# Shaping a nanobody against a WYL domain-containing protein

The target is a WYL domain-containing protein from Alphaproteobacteria.

Target sequence: MEELICKAIQRRTRISFMYKGVRREVEPHLLGYDFRGKLTLSAWQLQGNSEEGFRNFHISEIAGIARGLIGFPRPRPGYNPNDQTIPQVVCRLGLHQVT

Starting nanobody, numbered sequentially along its chain: QVQLQESGGGLVQAGGSLRLSCAASGGTLSNYNMAWFRQAPGKAREFAAGIAWSGRVTDYEDSVKGRFTISRDNAKNTMYLQMNSLKPEDTAVYYCAAMPLGIRALSGKGSPGFYWGKGTQVTVSS

All structures and binding outcomes here are computed predictions, not measurements.

## 1. R104T

In the binder's CDR3 loop, R104 lies against target Q88, hydrogen-bonds to it, and pairs with the backbone of target V89. R104T is predicted to leave binding about the same, so the starting design remains the current lead. Threonine still touches Q88, but both hydrogen bonds disappear, as does binder L101's contact with target P87. The contacts do not explain why this costs so little.

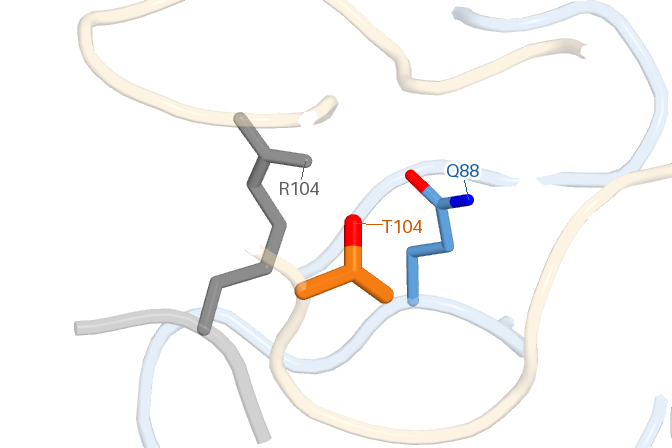
R104T beside target Q88, with the old binder overlaid on the new pose, the old side chain gray, the new one orange and the target residue blue. Each close-up shows one of several predicted models, with close polar atoms joined by dashes; the text goes by what most predictions agree on, which may be fewer bonds.

## 2. G102F

Binder G102 forms backbone hydrogen bonds with target P87 and V89. G102F is expected to hurt and is dropped. The model cannot place this variant reliably, perhaps because a large ring is hard to fit where the two backbones meet.

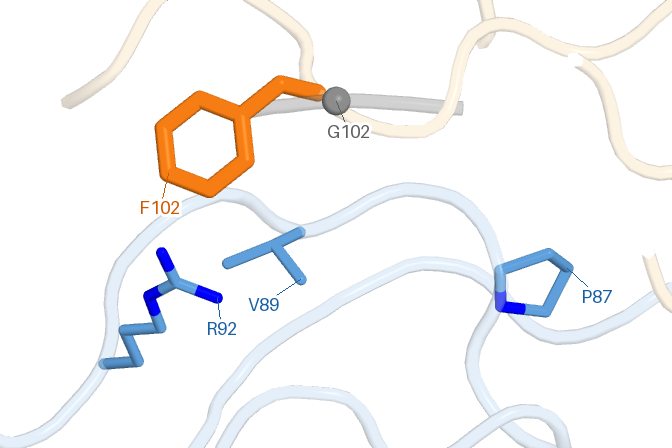
G102F with target P87, V89 and R92.

## 3. G113I

The backbone of binder G113, in CDR3, hydrogen-bonds to target Q88. G113I is predicted to strengthen binding and becomes the current lead. The bond persists, and binder M99 gains contact with target F35. Isoleucine adds no target contact itself, so it may act by restricting a flexible loop.

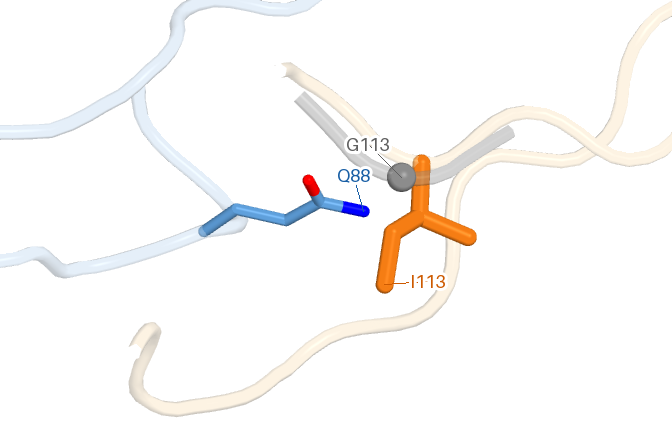
G113I beside target Q88.

## 4. P100A + L101F + P112K + F114Y

Within CDR3, the backbone of P100 bonds to target Q88, L101 touches target P87, P112 meets target Y33 and G37, and F114 also rests on G37. Together the changes are predicted to be very damaging, and none is kept. No dependable pose emerges. Losing two prolines might loosen the loop, but no single change can be blamed.

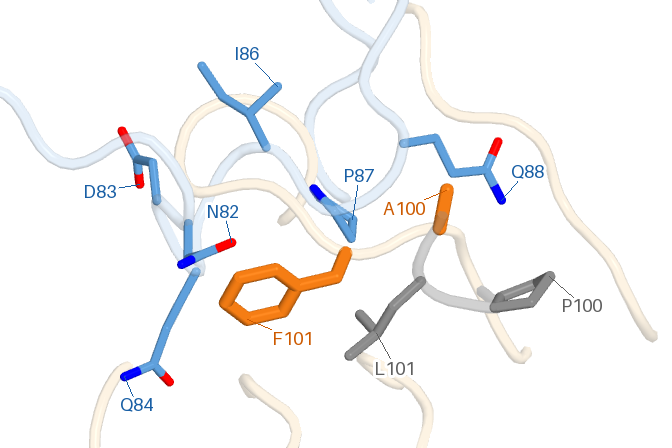
L101F + P100A overlaid on the earlier pose, near target Q84, I86, P87 and Q88.

## 5. M99R + P100L

Binder M99 nestles among target Y33, D34, F35, P87 and Q88, while neighboring P100 bonds to Q88 through its backbone. By the model, this variant is far less likely to bind, and it is discarded. Its placement is uncertain. Arginine may bring charge into a site suited to methionine, or leucine may alter the loop's shape.

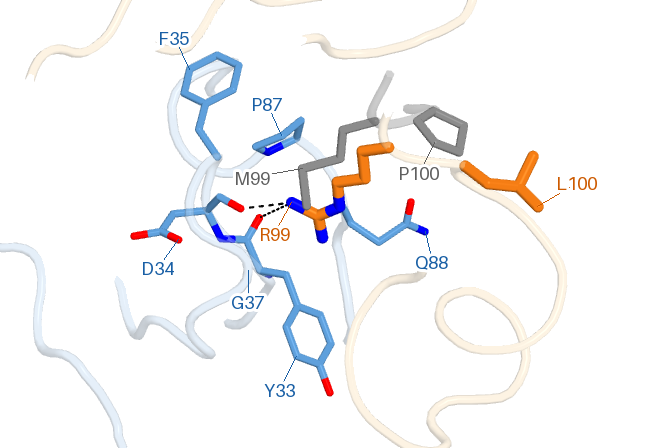
M99R + P100L among target Y33, D34, F35, P87 and Q88.

## 6. A35S + T58Q + L101P + L106P

Binder A35 in CDR1 and T58 in CDR2 only graze target F35. In CDR3, L101 contacts target P87, and L106 contacts target C6 and V90. The set is predicted to be tolerated without benefit, so the current lead stands.

Binder S35 now hydrogen-bonds to the backbone of target F35, and binder G108's backbone bonds to target E2. P106 keeps the leucine's partners, while Q58 and P101 make only glancing contact. Binder R104 loses its packing against target Y33 and Q88, so gains and losses may cancel.

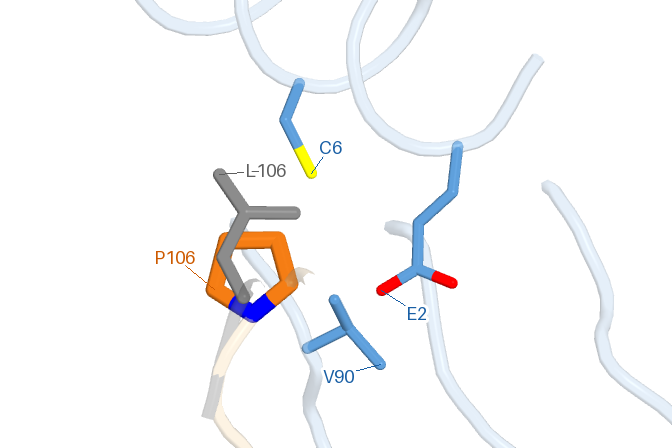
L106P with target E2, C6 and V90.

## 7. G50F + W53Y + S54H + I103Y

In CDR2, G50 skims target F35, W53 leans on target Q84, and S54 hydrogen-bonds to that glutamine. Binder I103 lightly touches target V89 and R92. The combination is predicted to weaken binding sharply and is set aside. It yields no trustworthy pose. Crowding at binder position 50 or 54 is plausible, though neither is tested alone.

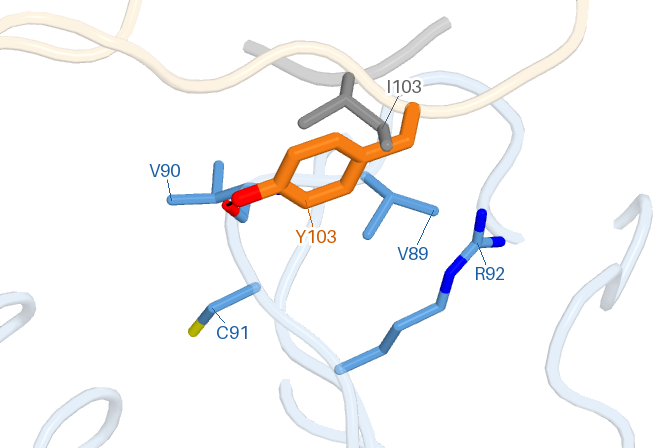
I103Y alongside target V89, V90, C91 and R92.

## 8. W53F + P112A

Binder W53 rests on target Q84, and binder P112 on target Y33 and G37. The pair is expected to help, and both changes enter the current lead. Phenylalanine and alanine keep the same partners. Smaller residues may fit more comfortably, but the contacts reveal neither the cause nor which change matters.

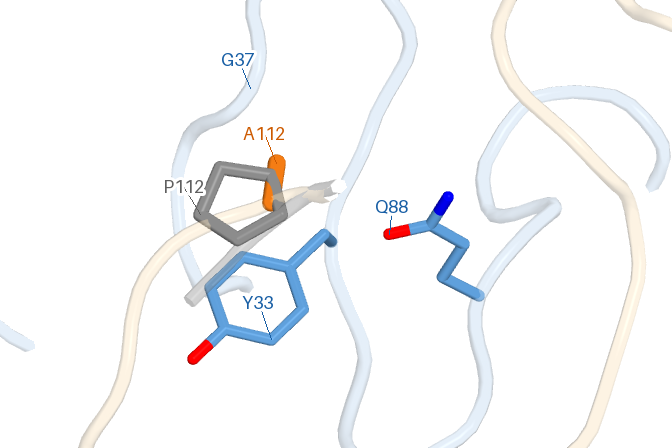
P112A near target Y33, G37 and Q88.

## 9. G102V

Binder G102 pairs with the backbone of target P87 and V89. G102V is predicted to be harmful, and the current lead keeps its glycine. Valine preserves the pairing and adds contact with target Q88, so the contacts do not account for the loss. A branched side chain might strain the loop in this sequence context.

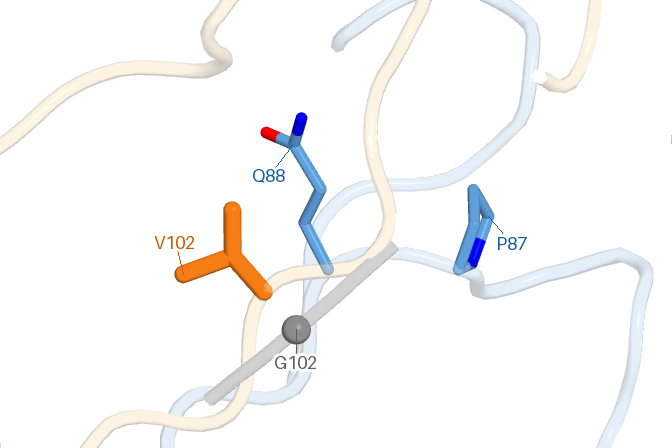
G102V beside target P87 and Q88.

## 10. V57Q

In CDR2, V57 sits against target F35 and Q84. V57Q is predicted to weaken binding and is not kept. Glutamine touches target T85 instead, and binder framework residue F37 loses contact with target R36. A compact nonpolar group probably suits the F35 ring better than a longer, polar one.

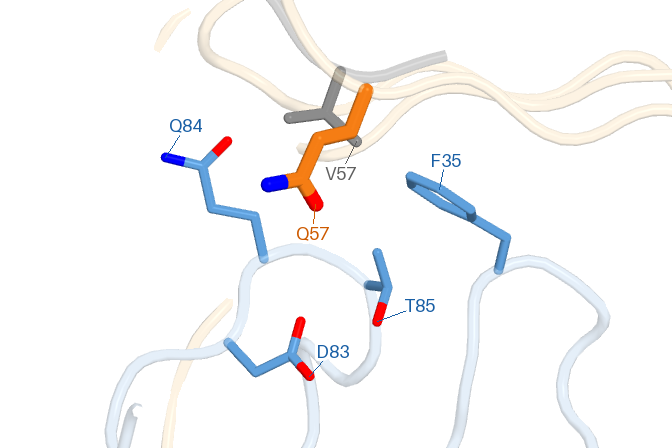
V57Q with target F35, D83, Q84 and T85.

## 11. I51F + A112D

Binder I51 in CDR2 scarcely reaches target F35, while binder A112 lies against target Y33 and G37. These changes are expected to hurt badly, and both are dropped. The model finds no convincing arrangement. Burying aspartate's charge against an aromatic ring and a glycine could be costly, although the larger residue at binder position 51 may contribute.

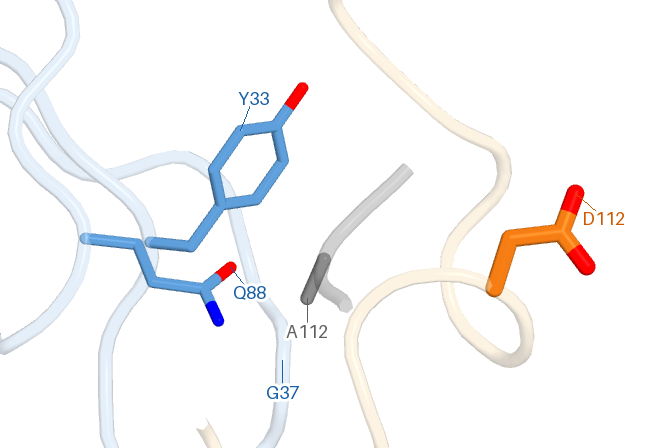
A112D overlaid on the earlier pose, with target Y33, G37 and Q88.

## 12. N33A

In CDR1, N33 contacts target F35 and P87 and hydrogen-bonds to the backbone of target Q84. N33A is predicted to be advantageous and joins the current lead. Alanine gives up the bond but keeps both nonpolar contacts. Elsewhere, binder I103 gains contact with target R92, and binder R104 loses contact with target V90. The old bond may not have repaid the cost of removing water from asparagine's amide.

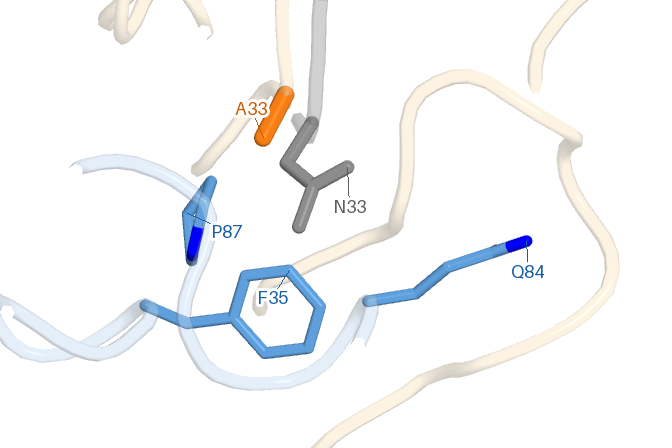
N33A among target F35, Q84 and P87.

## 13. I103Y

Binder I103 now lies against target V89 and R92. I103Y is predicted to be harmless but no improvement, leaving the current lead unchanged. Tyrosine retains both contacts and adds a hydrogen bond to R92, while binder V57 loses touch with target Q84. Competition from water may make the new bond worth little.

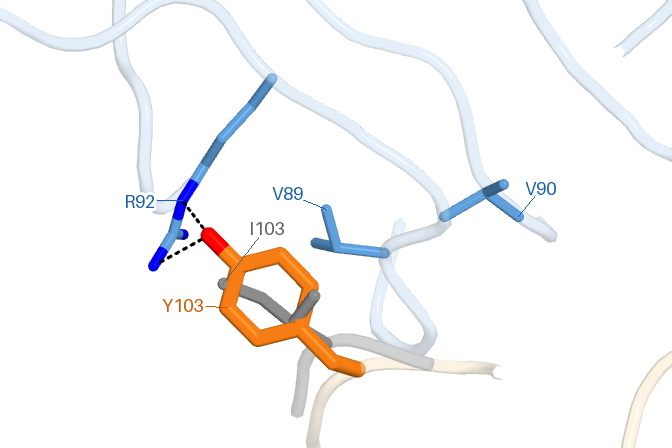
I103Y with target V89, V90 and R92.

## 14. S111T + F114Q

In CDR3, the backbone of S111 bonds to target Y33, and F114 covers target G37. The model rates this variant much less likely to bind, and it is discarded. Binder Q114 has no lasting target contact, and T111's backbone bonds to target Q88 instead. The backbone bonds from binder G110 to target Y33 and binder I113 to target Q88 vanish, along with binder L106's contact with target C6. Such scattered losses suggest a shifted loop, which either change could cause.

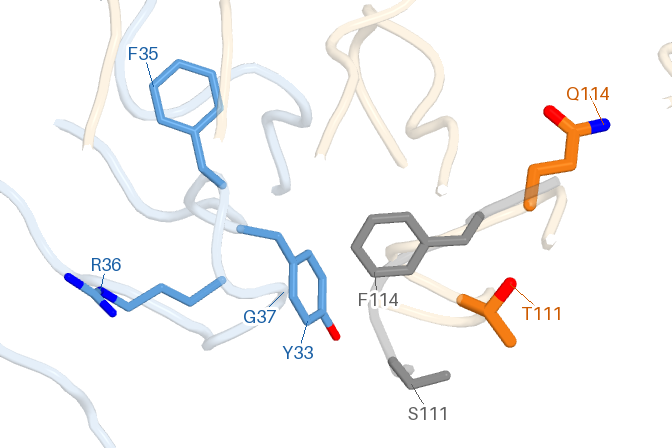
S111T + F114Q near target Y33, F35, R36 and G37.

## 15. L101V + G102V + I103Y + R104L

Along CDR3, L101 touches target P87, and I103 touches target V89 and R92. Binder G102 pairs with the target backbone at P87 and V89, and binder R104 does so at V89. The combination is predicted to be helpful and becomes the current lead.

The backbone pairing survives, with binder V102 now against target Q88 and binder L104 against target Y33 and Q88. Binder V101 only brushes P87, and Y103 keeps V89 alone. Binder V57 and M99 lose contact with target Q84 and F35, respectively. Since G102V alone is predicted to hurt and I103Y to be neutral, the gain may come from leucine's packing or from neighbors fitting together; no variant separates these possibilities.

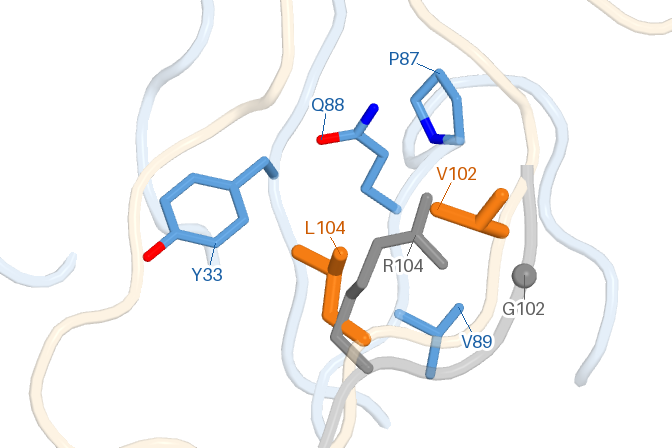
G102V + R104L with target Y33, P87, Q88 and V89.

## 16. A35L + P100Y

Binder A35 makes marginal contact with target F35, and binder P100's backbone bonds to target Q88. The pair is predicted to be severely damaging and is not adopted. With no reliable pose, the cause is uncertain: leucine may crowd a small space, or tyrosine may remove a useful constraint on CDR3.

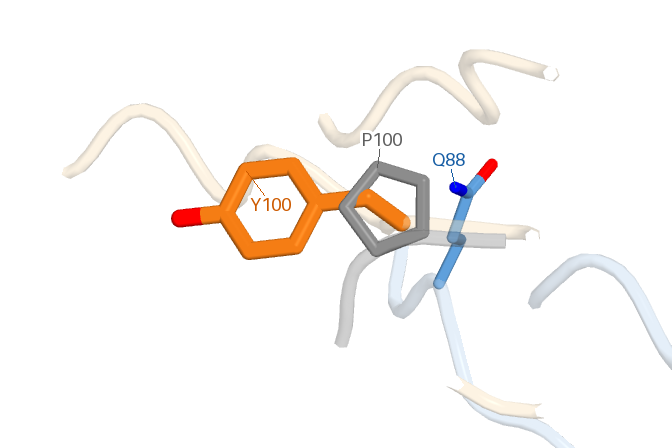
P100Y overlaid on the earlier pose, beside target Q88.

## 17. F53A

Binder F53 leans on target Q84. F53A is expected to make little difference, so the current lead retains phenylalanine. Alanine makes no persistent target contact, while binder V57 regains its contact with Q84. The ring appears dispensable, possibly because V57 compensates.

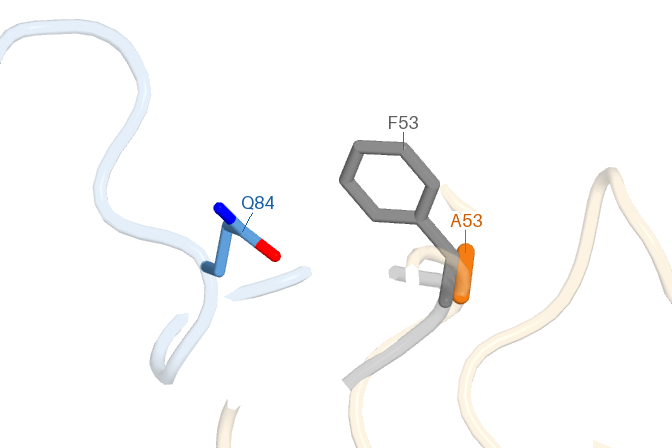
F53A beside target Q84.

## The final design and what the target favors

Variant 15 is the best design overall, carrying N33A + W53F + L101V + G102V + I103Y + R104L + P112A + G113I. By the model, it is far more likely to bind than the starting nanobody, and its interface is predicted with confidence.

Final sequence: QVQLQESGGGLVQAGGSLRLSCAASGGTLSNYAMAWFRQAPGKAREFAAGIAFSGRVTDYEDSVKGRFTISRDNAKNTMYLQMNSLKPEDTAVYYCAAMPVVYLALSGKGSAIFYWGKGTQVTVSS

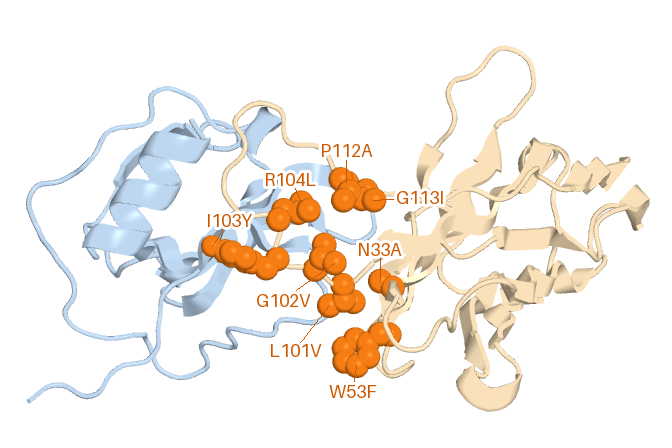
The final complex, with the target pale blue, the binder pale orange and side chains that differ from the start as orange spheres.

The predictions favor a CDR3 that engages the target through its backbone. Binder positions 102 and 104 pair with the target's P87–V89 stretch, 100 and 113 bond to target Q88, and 110 and 111 bond to target Y33. The favored binder side chains here are mostly nonpolar: methionine at 99, proline at 100, alanine at 112, isoleucine at 113 and phenylalanine at 114. Valine at 102 and leucine at 104 have support only as part of the jointly changed 101–104 segment.

Around target F35, the model prefers compact nonpolar residues at binder positions 33 and 57. Target R36 meets binder F37 and F47 and forms salt bridges with binder D59 and E61, although no variant tests these positions. Binder positions 53 and 103 appear more forgiving.

The predictions argue against an aromatic ring at binder position 102. Less certainly, because the changes come in groups, they also disfavor charge at 99 or 112, bulk at 35 or 50, and replacing P100 or F114. An extra hydrogen bond does not by itself bring a predicted gain; the favored designs preserve the backbone pairing and surround it with well-fitting nonpolar groups.